Target, a Sel1 repeat family protein from Gammaproteobacteria: MSAADEMTLRSGVNAFESKQFATAMQLLSPLAEQGNAEAQYRVAIMHQNGLIGSADLQRAATMMQRAADQNHPLAQHGIGFMYMEGEGVRQDITQAIEWFEKAATQGLTGSLTTLGMIYQEGKGVPIDEAKAKAYYQQAGFEM

Starting binder: MIKVKDLSPEDREVFEKIFKKLAPIAKFMASNPFERLEKAEELLKEVEEAIKEAKKPELLEQLKEKLKELIKEIKQ

All structures and binding outcomes here were predicted by modelling, not measured.

## Candidate 1

Put simply, mutating the binder's Ala30 to Arg, Pro33 to Val and Phe34 to Tyr made predicted binding far weaker than the starting baseline's. The model could not place this candidate reliably. Ala30 had sat close to the target's Tyr41, Leu74 and His77, where arginine may have been too long.

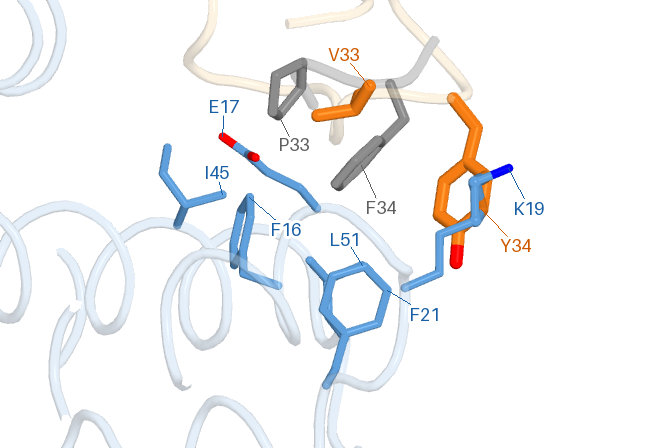
Phe34 to Tyr and Pro33 to Val (old side chains gray, new orange) near the target's Phe16, Phe21 and Ile45 (blue). In every panel, a dashed line is a polar contact in that particular model; a bond that most other predictions lack is treated as absent in the text.

## Candidate 2

Computed for Ala26 to Gly, Leu63 to Ile and Lys66 to Met: essentially unaltered binding, so the baseline stayed. Gly26 kept its backbone hydrogen bonds but lost contact with the target's Gly110 and Thr113. Ile63 and Met66 still met the target's Phe141. Gains and losses may have cancelled.

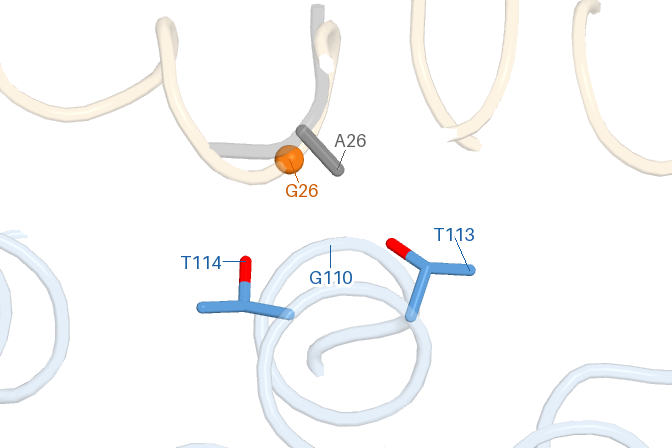
Ala26 to Gly beside the target's Gly110, Thr113 and Thr114.

## Candidate 3

Ala23 to Met, Glu69 to Leu and Glu73 to Asn versus the baseline: a large predicted advantage to the baseline. No dependable complex emerged. Both glutamates had hydrogen-bonded to the target's Thr109, which leucine's side chain cannot do and the shorter asparagine might struggle to do.

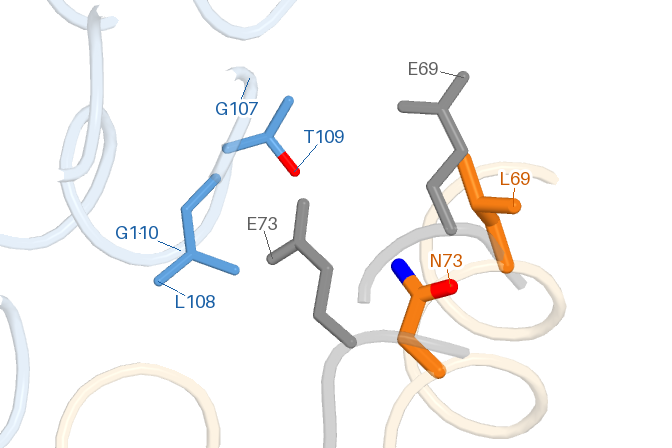
Glu73 to Asn and Glu69 to Leu near the target's Thr109 and Gly110.

## Candidate 4

According to the model, Lys27 to Gln, Pro33 to Phe and Glu69 to Tyr greatly decreased binding. The binder's placement was uncertain. Neutral glutamine could not preserve Lys27's salt bridge to the target's Glu85, but either new ring might also have interfered.

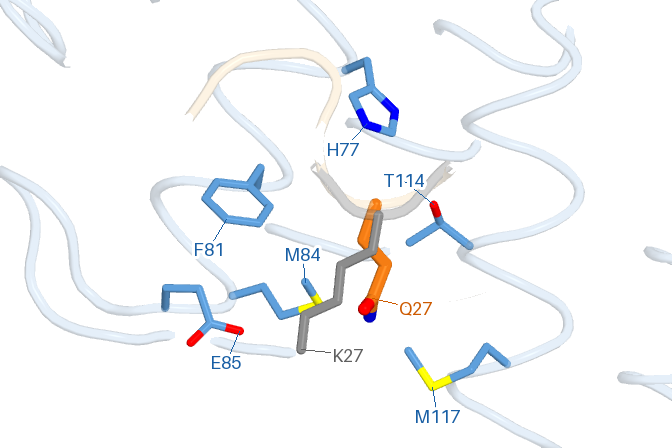
Lys27 to Gln near the target's Phe81, Glu85 and Met117.

## Candidate 5

Ala26 to Gln, Phe28 to Trp and Lys66 to Arg were predicted to make the binder stick far less tightly. No trustworthy structure resulted. All three added bulk, perhaps least welcome at position 26, where helix 1 lay against the target's Gly110 and Thr113.

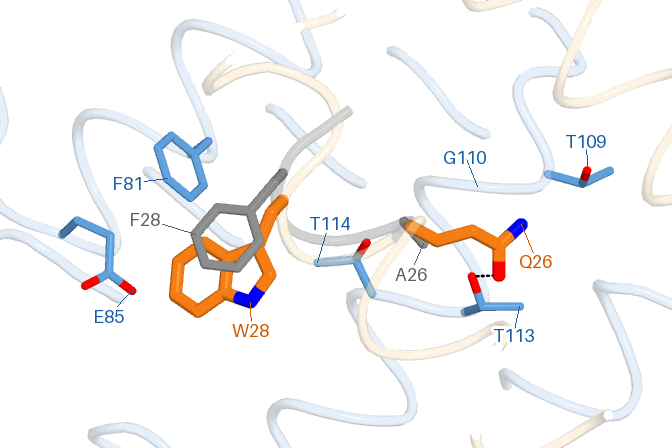
Ala26 to Gln and Phe28 to Trp near the target's Gly110, Thr113 and Phe81.

## Candidate 6

Computed for Ala23 to Leu and Lys66 to Gln: much tighter binding, making this the new baseline. Leu23 kept alanine's contact with the target's Met117 and also reached Tyr136, plausibly burying more hydrophobic surface. Gln66, in helix 3, stayed against the target's Gly140 and Phe141 and added a hydrogen bond to the Ala139 backbone. Either mutation could have driven the gain.

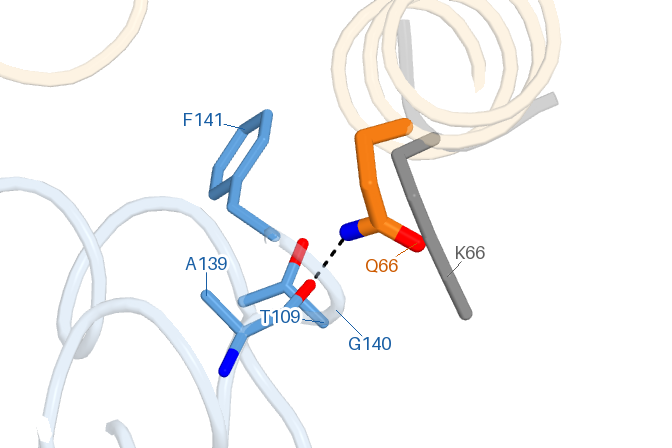
Lys66 to Gln beside the target's Ala139, Gly140 and Phe141.

## Candidate 7

Leu22 to Phe, Leu23 to Asp and Met29 to Ile versus the baseline: the prediction strongly favored the baseline. Asp23 lost the target's Tyr136 and put a charge beside nonpolar Met117. Branched Ile29 retained the target's His77 but lost Leu74, Leu108 and Gly110. These losses probably outweighed Phe22's added contact with the target's Thr113.

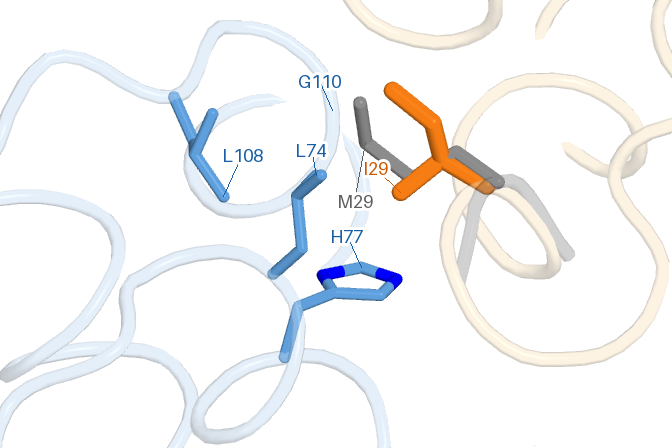
Met29 to Ile among the target's Leu74, His77, Leu108 and Gly110.

## Candidate 8

In the model, Phe19 to Val and Glu73 to Asp sharply decreased binding. The complex was too uncertain to inspect. Both side chains shrank, possibly leaving Val19 short of the target's Tyr136, Phe141 and Met143, and Asp73 short of Thr109 and Gly110.

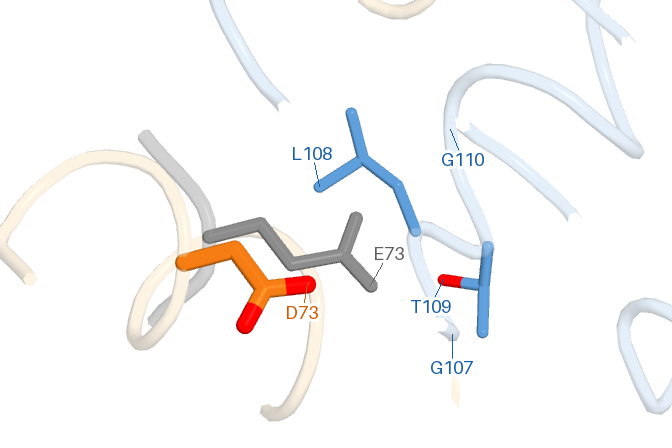
Glu73 to Asp, overlaid on the baseline's pose, near the target's Thr109 and Gly110.

## Candidate 9

Simply put, Phe19 to Met, Lys39 to Leu and Gln66 to Lys loosened the predicted grip considerably. No convincing arrangement was found. Lys39 had made no lasting target contact and Lys66 had been tolerated earlier, so I suspected the loss of Phe19's ring.

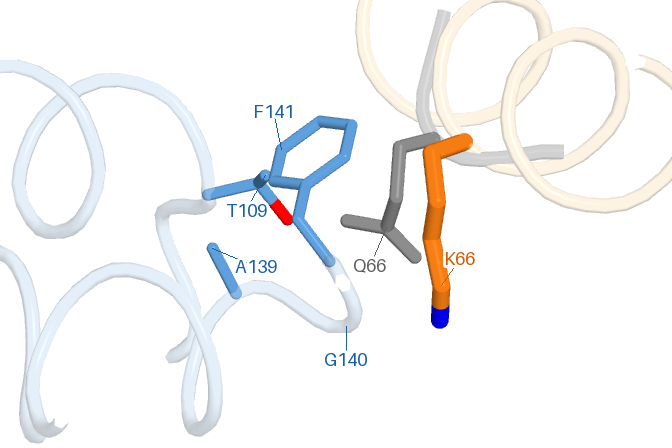
Gln66 to Lys near the target's Ala139, Gly140 and Phe141.

## Candidate 10

Computed for Leu22 to Phe, Ala26 to Gly and Asn32 to Asp: far weaker binding. Phe22 met only the target's Phe141, as leucine had. Gly26 lost the target's Gly110 and Thr113, Asp32 drifted from Asn49, and the binder's Lys27 lost its salt bridge. Similar losses around Gly26 had accompanied a tie in candidate 2, so they did not fully explain this drop.

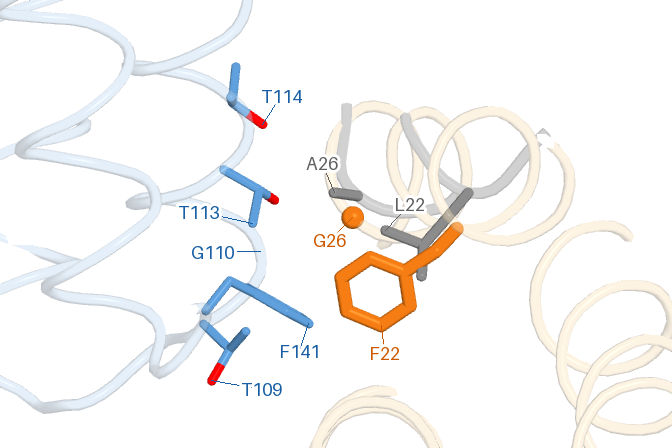
Ala26 to Gly and Leu22 to Phe near the target's Gly110, Thr113 and Phe141.

## Candidate 11

Ile2 to Tyr and Phe15 to Ile versus the baseline: the baseline led widely in predicted binding. The model settled on no reliable complex. Ile2 had only grazed the target's Glu142, while Phe15 had rested on Met143, a favorable ring-to-sulfur pairing that isoleucine could not offer.

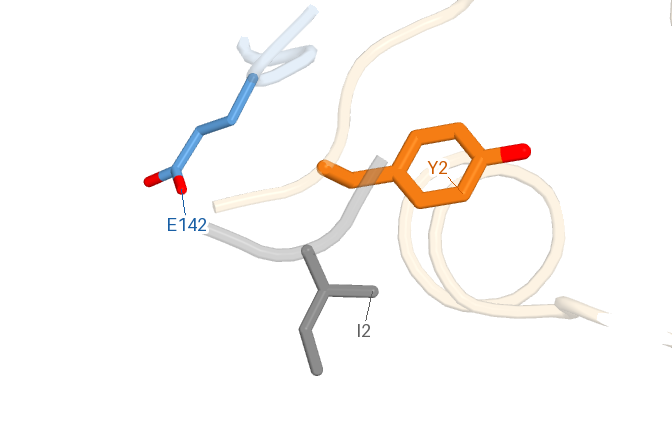
Ile2 to Tyr near the target's Glu142.

## Candidate 12

According to the model, Ile2 to Leu, Phe15 to Trp and Asn32 to Asp increased binding, and this became the baseline. Trp15 kept a ring on the target's Met143, while Leu2 and Asp32 stayed marginal. The binder's Lys3 and Leu59 gained contacts with the target's Met143 and Glu142, respectively, and Val4 formed a backbone hydrogen bond with Glu142. A better-held target tail may have outweighed Gln66's lost hydrogen bond, though no mutation was isolated.

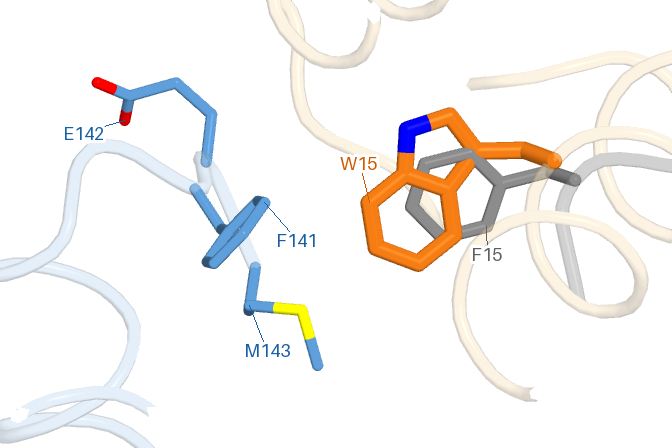
Phe15 to Trp near the target's Phe141, Glu142 and Met143.

## Candidate 13

Ala30 to Trp and Phe34 to Tyr were predicted to make the binder stick much less tightly. Trp30 traded the target's Tyr41 and Leu74 for Ile45, Gly78 and Phe81, suggesting it could not sit where alanine had. Tyr34 hydrogen-bonded to the target's Phe16 backbone but lost close contact with Phe16 and Glu17.

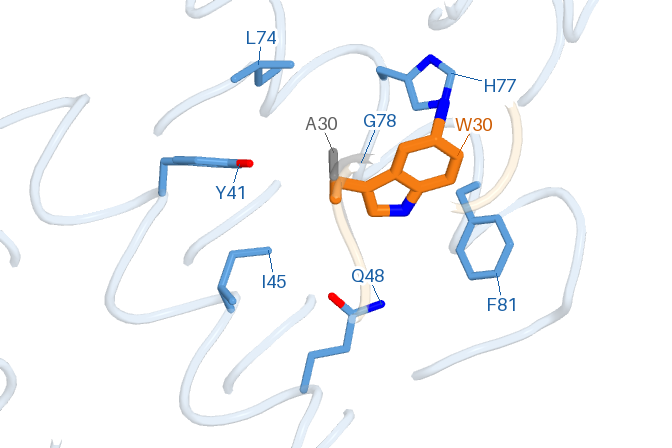
Ala30 to Trp among the target's Tyr41, Ile45, Leu74, His77 and Phe81.

## Candidate 14

Computed for Lys27 to Arg, Pro33 to Tyr and Glu73 to Gln: much weaker binding. Arg27 kept the salt bridge but approached the target's like-charged Lys123. Tyr33 left the target's Ile45 for Phe16 and Glu17. Gln73 hydrogen-bonded to the target's Gly107 and Thr109 backbone but lost the bonds to Gly110 and Thr109's side chain. Any of these could have contributed.

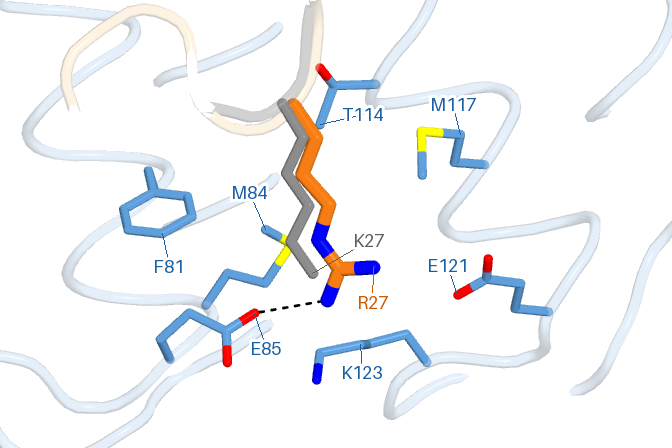
Lys27 to Arg near the target's Glu85, Met117 and Lys123.

## Candidate 15

Ala30 to Pro and Glu69 to Asp versus the baseline: a large computed advantage to the baseline. The binding geometry was unresolved. Glu69 had only brushed the target's Thr109, so a likelier cause was proline distorting the binder's loop against the target's Tyr41, Leu74 and His77.

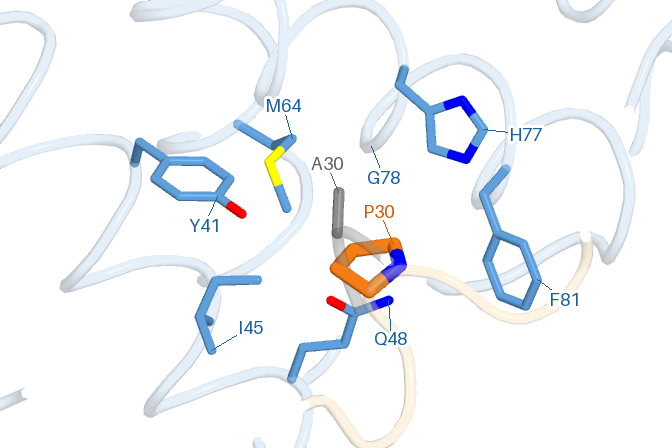
Ala30 to Pro near the target's Tyr41, Ile45 and His77.

## Candidate 16

The model indicated that Ser31 to Tyr and Pro33 to Trp greatly decreased binding. Tyr31 reached the target's Gln48 but gave up a backbone hydrogen bond to Asn49, and Trp33 left Ile45 for Phe16. The binder's Ala30 also lost contacts, as though the rings had levered its loop away.

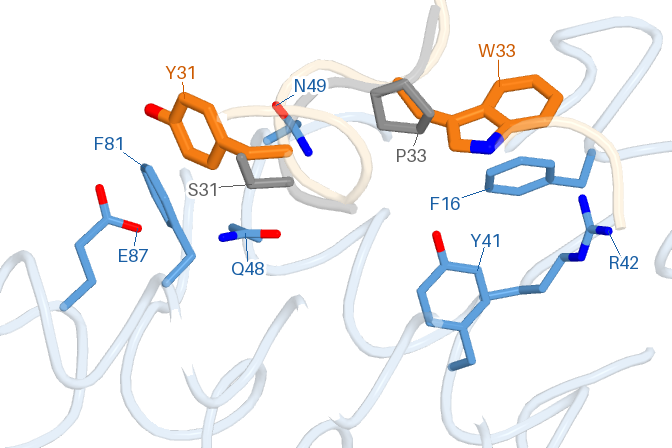
Ser31 to Tyr and Pro33 to Trp near the target's Phe16, Gln48 and Asn49.

## Candidate 17

Put simply, Leu22 to Ile, Ala30 to Leu and Phe34 to Leu made predicted binding far looser. Ile22 still met the target's Phe141, and Leu30 added Ile45. Leu34, however, retained only the target's Lys19, losing Phe16, Glu17 and Phe21, which suggested that this patch preferred a broad ring.

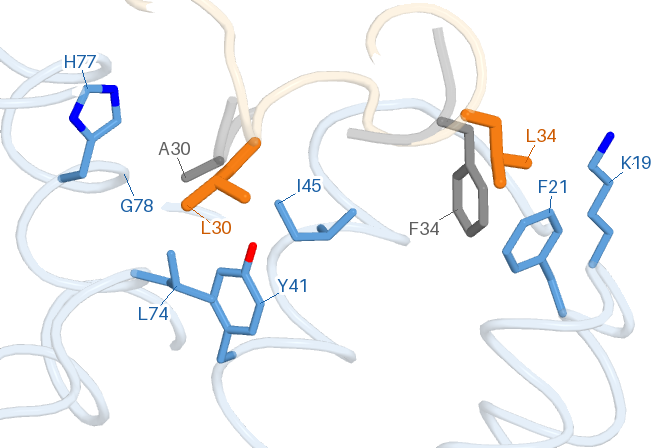
Ala30 to Leu and Phe34 to Leu near the target's Tyr41, Ile45, Lys19 and Phe21.

## Candidate 18

Computed for Leu2 to Arg, Leu22 to Lys and Ala26 to Gly: far weaker binding. The model gave no credible placement. Lys22 put a charge where leucine had covered the target's hydrophobic Phe141, one plausible cause.

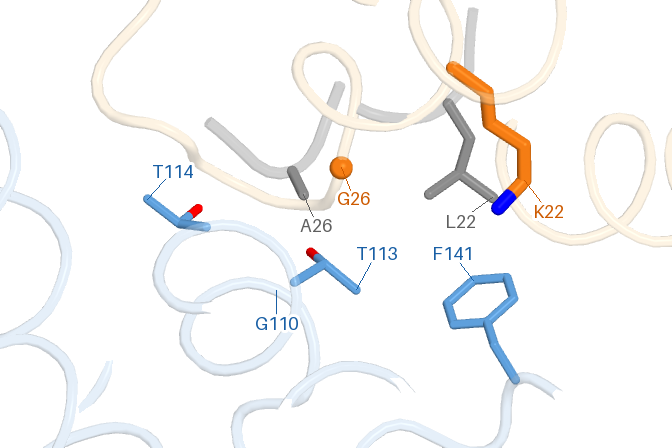
Ala26 to Gly and Leu22 to Lys near the target's Gly110, Thr113 and Phe141.

## What the predictions favored

Candidate 12 was the best overall, with a confidently modelled interface and far better predicted binding than the start. It carried Ile2 to Leu, Phe15 to Trp, Ala23 to Leu, Asn32 to Asp and Lys66 to Gln.

Final binder: MLKVKDLSPEDREVWEKIFKKLLPIAKFMASDPFERLEKAEELLKEVEEAIKEAKKPELLEQLKEQLKELIKEIKQ

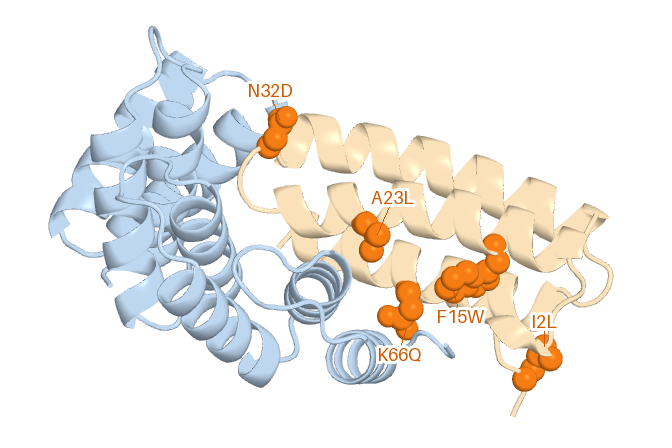
The final complex, with the target pale blue, the binder pale orange and the mutated side chains as orange spheres.

Mutations always came in groups, so these preferences are inferences. The predictions favored hydrophobic coverage of the target's Met117, Tyr136, Phe141 and Met143, using aromatics at binder positions 15 and 19 and leucines at 22 and 23. In the binder's middle, they favored small alanines at 26 and 30, flexible Met29 against the target's Leu74 and His77, compact Ser31 and Pro33, and Phe34 against the target's Phe16 and Phe21.

The favored polar anchors were the binder's Lys27, paired with the target's Glu85, and Glu73, hydrogen-bonded to the target's Thr109 and Gly110. Binder position 66 appeared more tolerant, with glutamine in the best design.

The predictions argued against adding bulk at binder positions 26, 30, 31 and 33, placing charges at 22 or 23, removing the rings at 15, 19 or 34, and replacing Glu73 even with a close relative.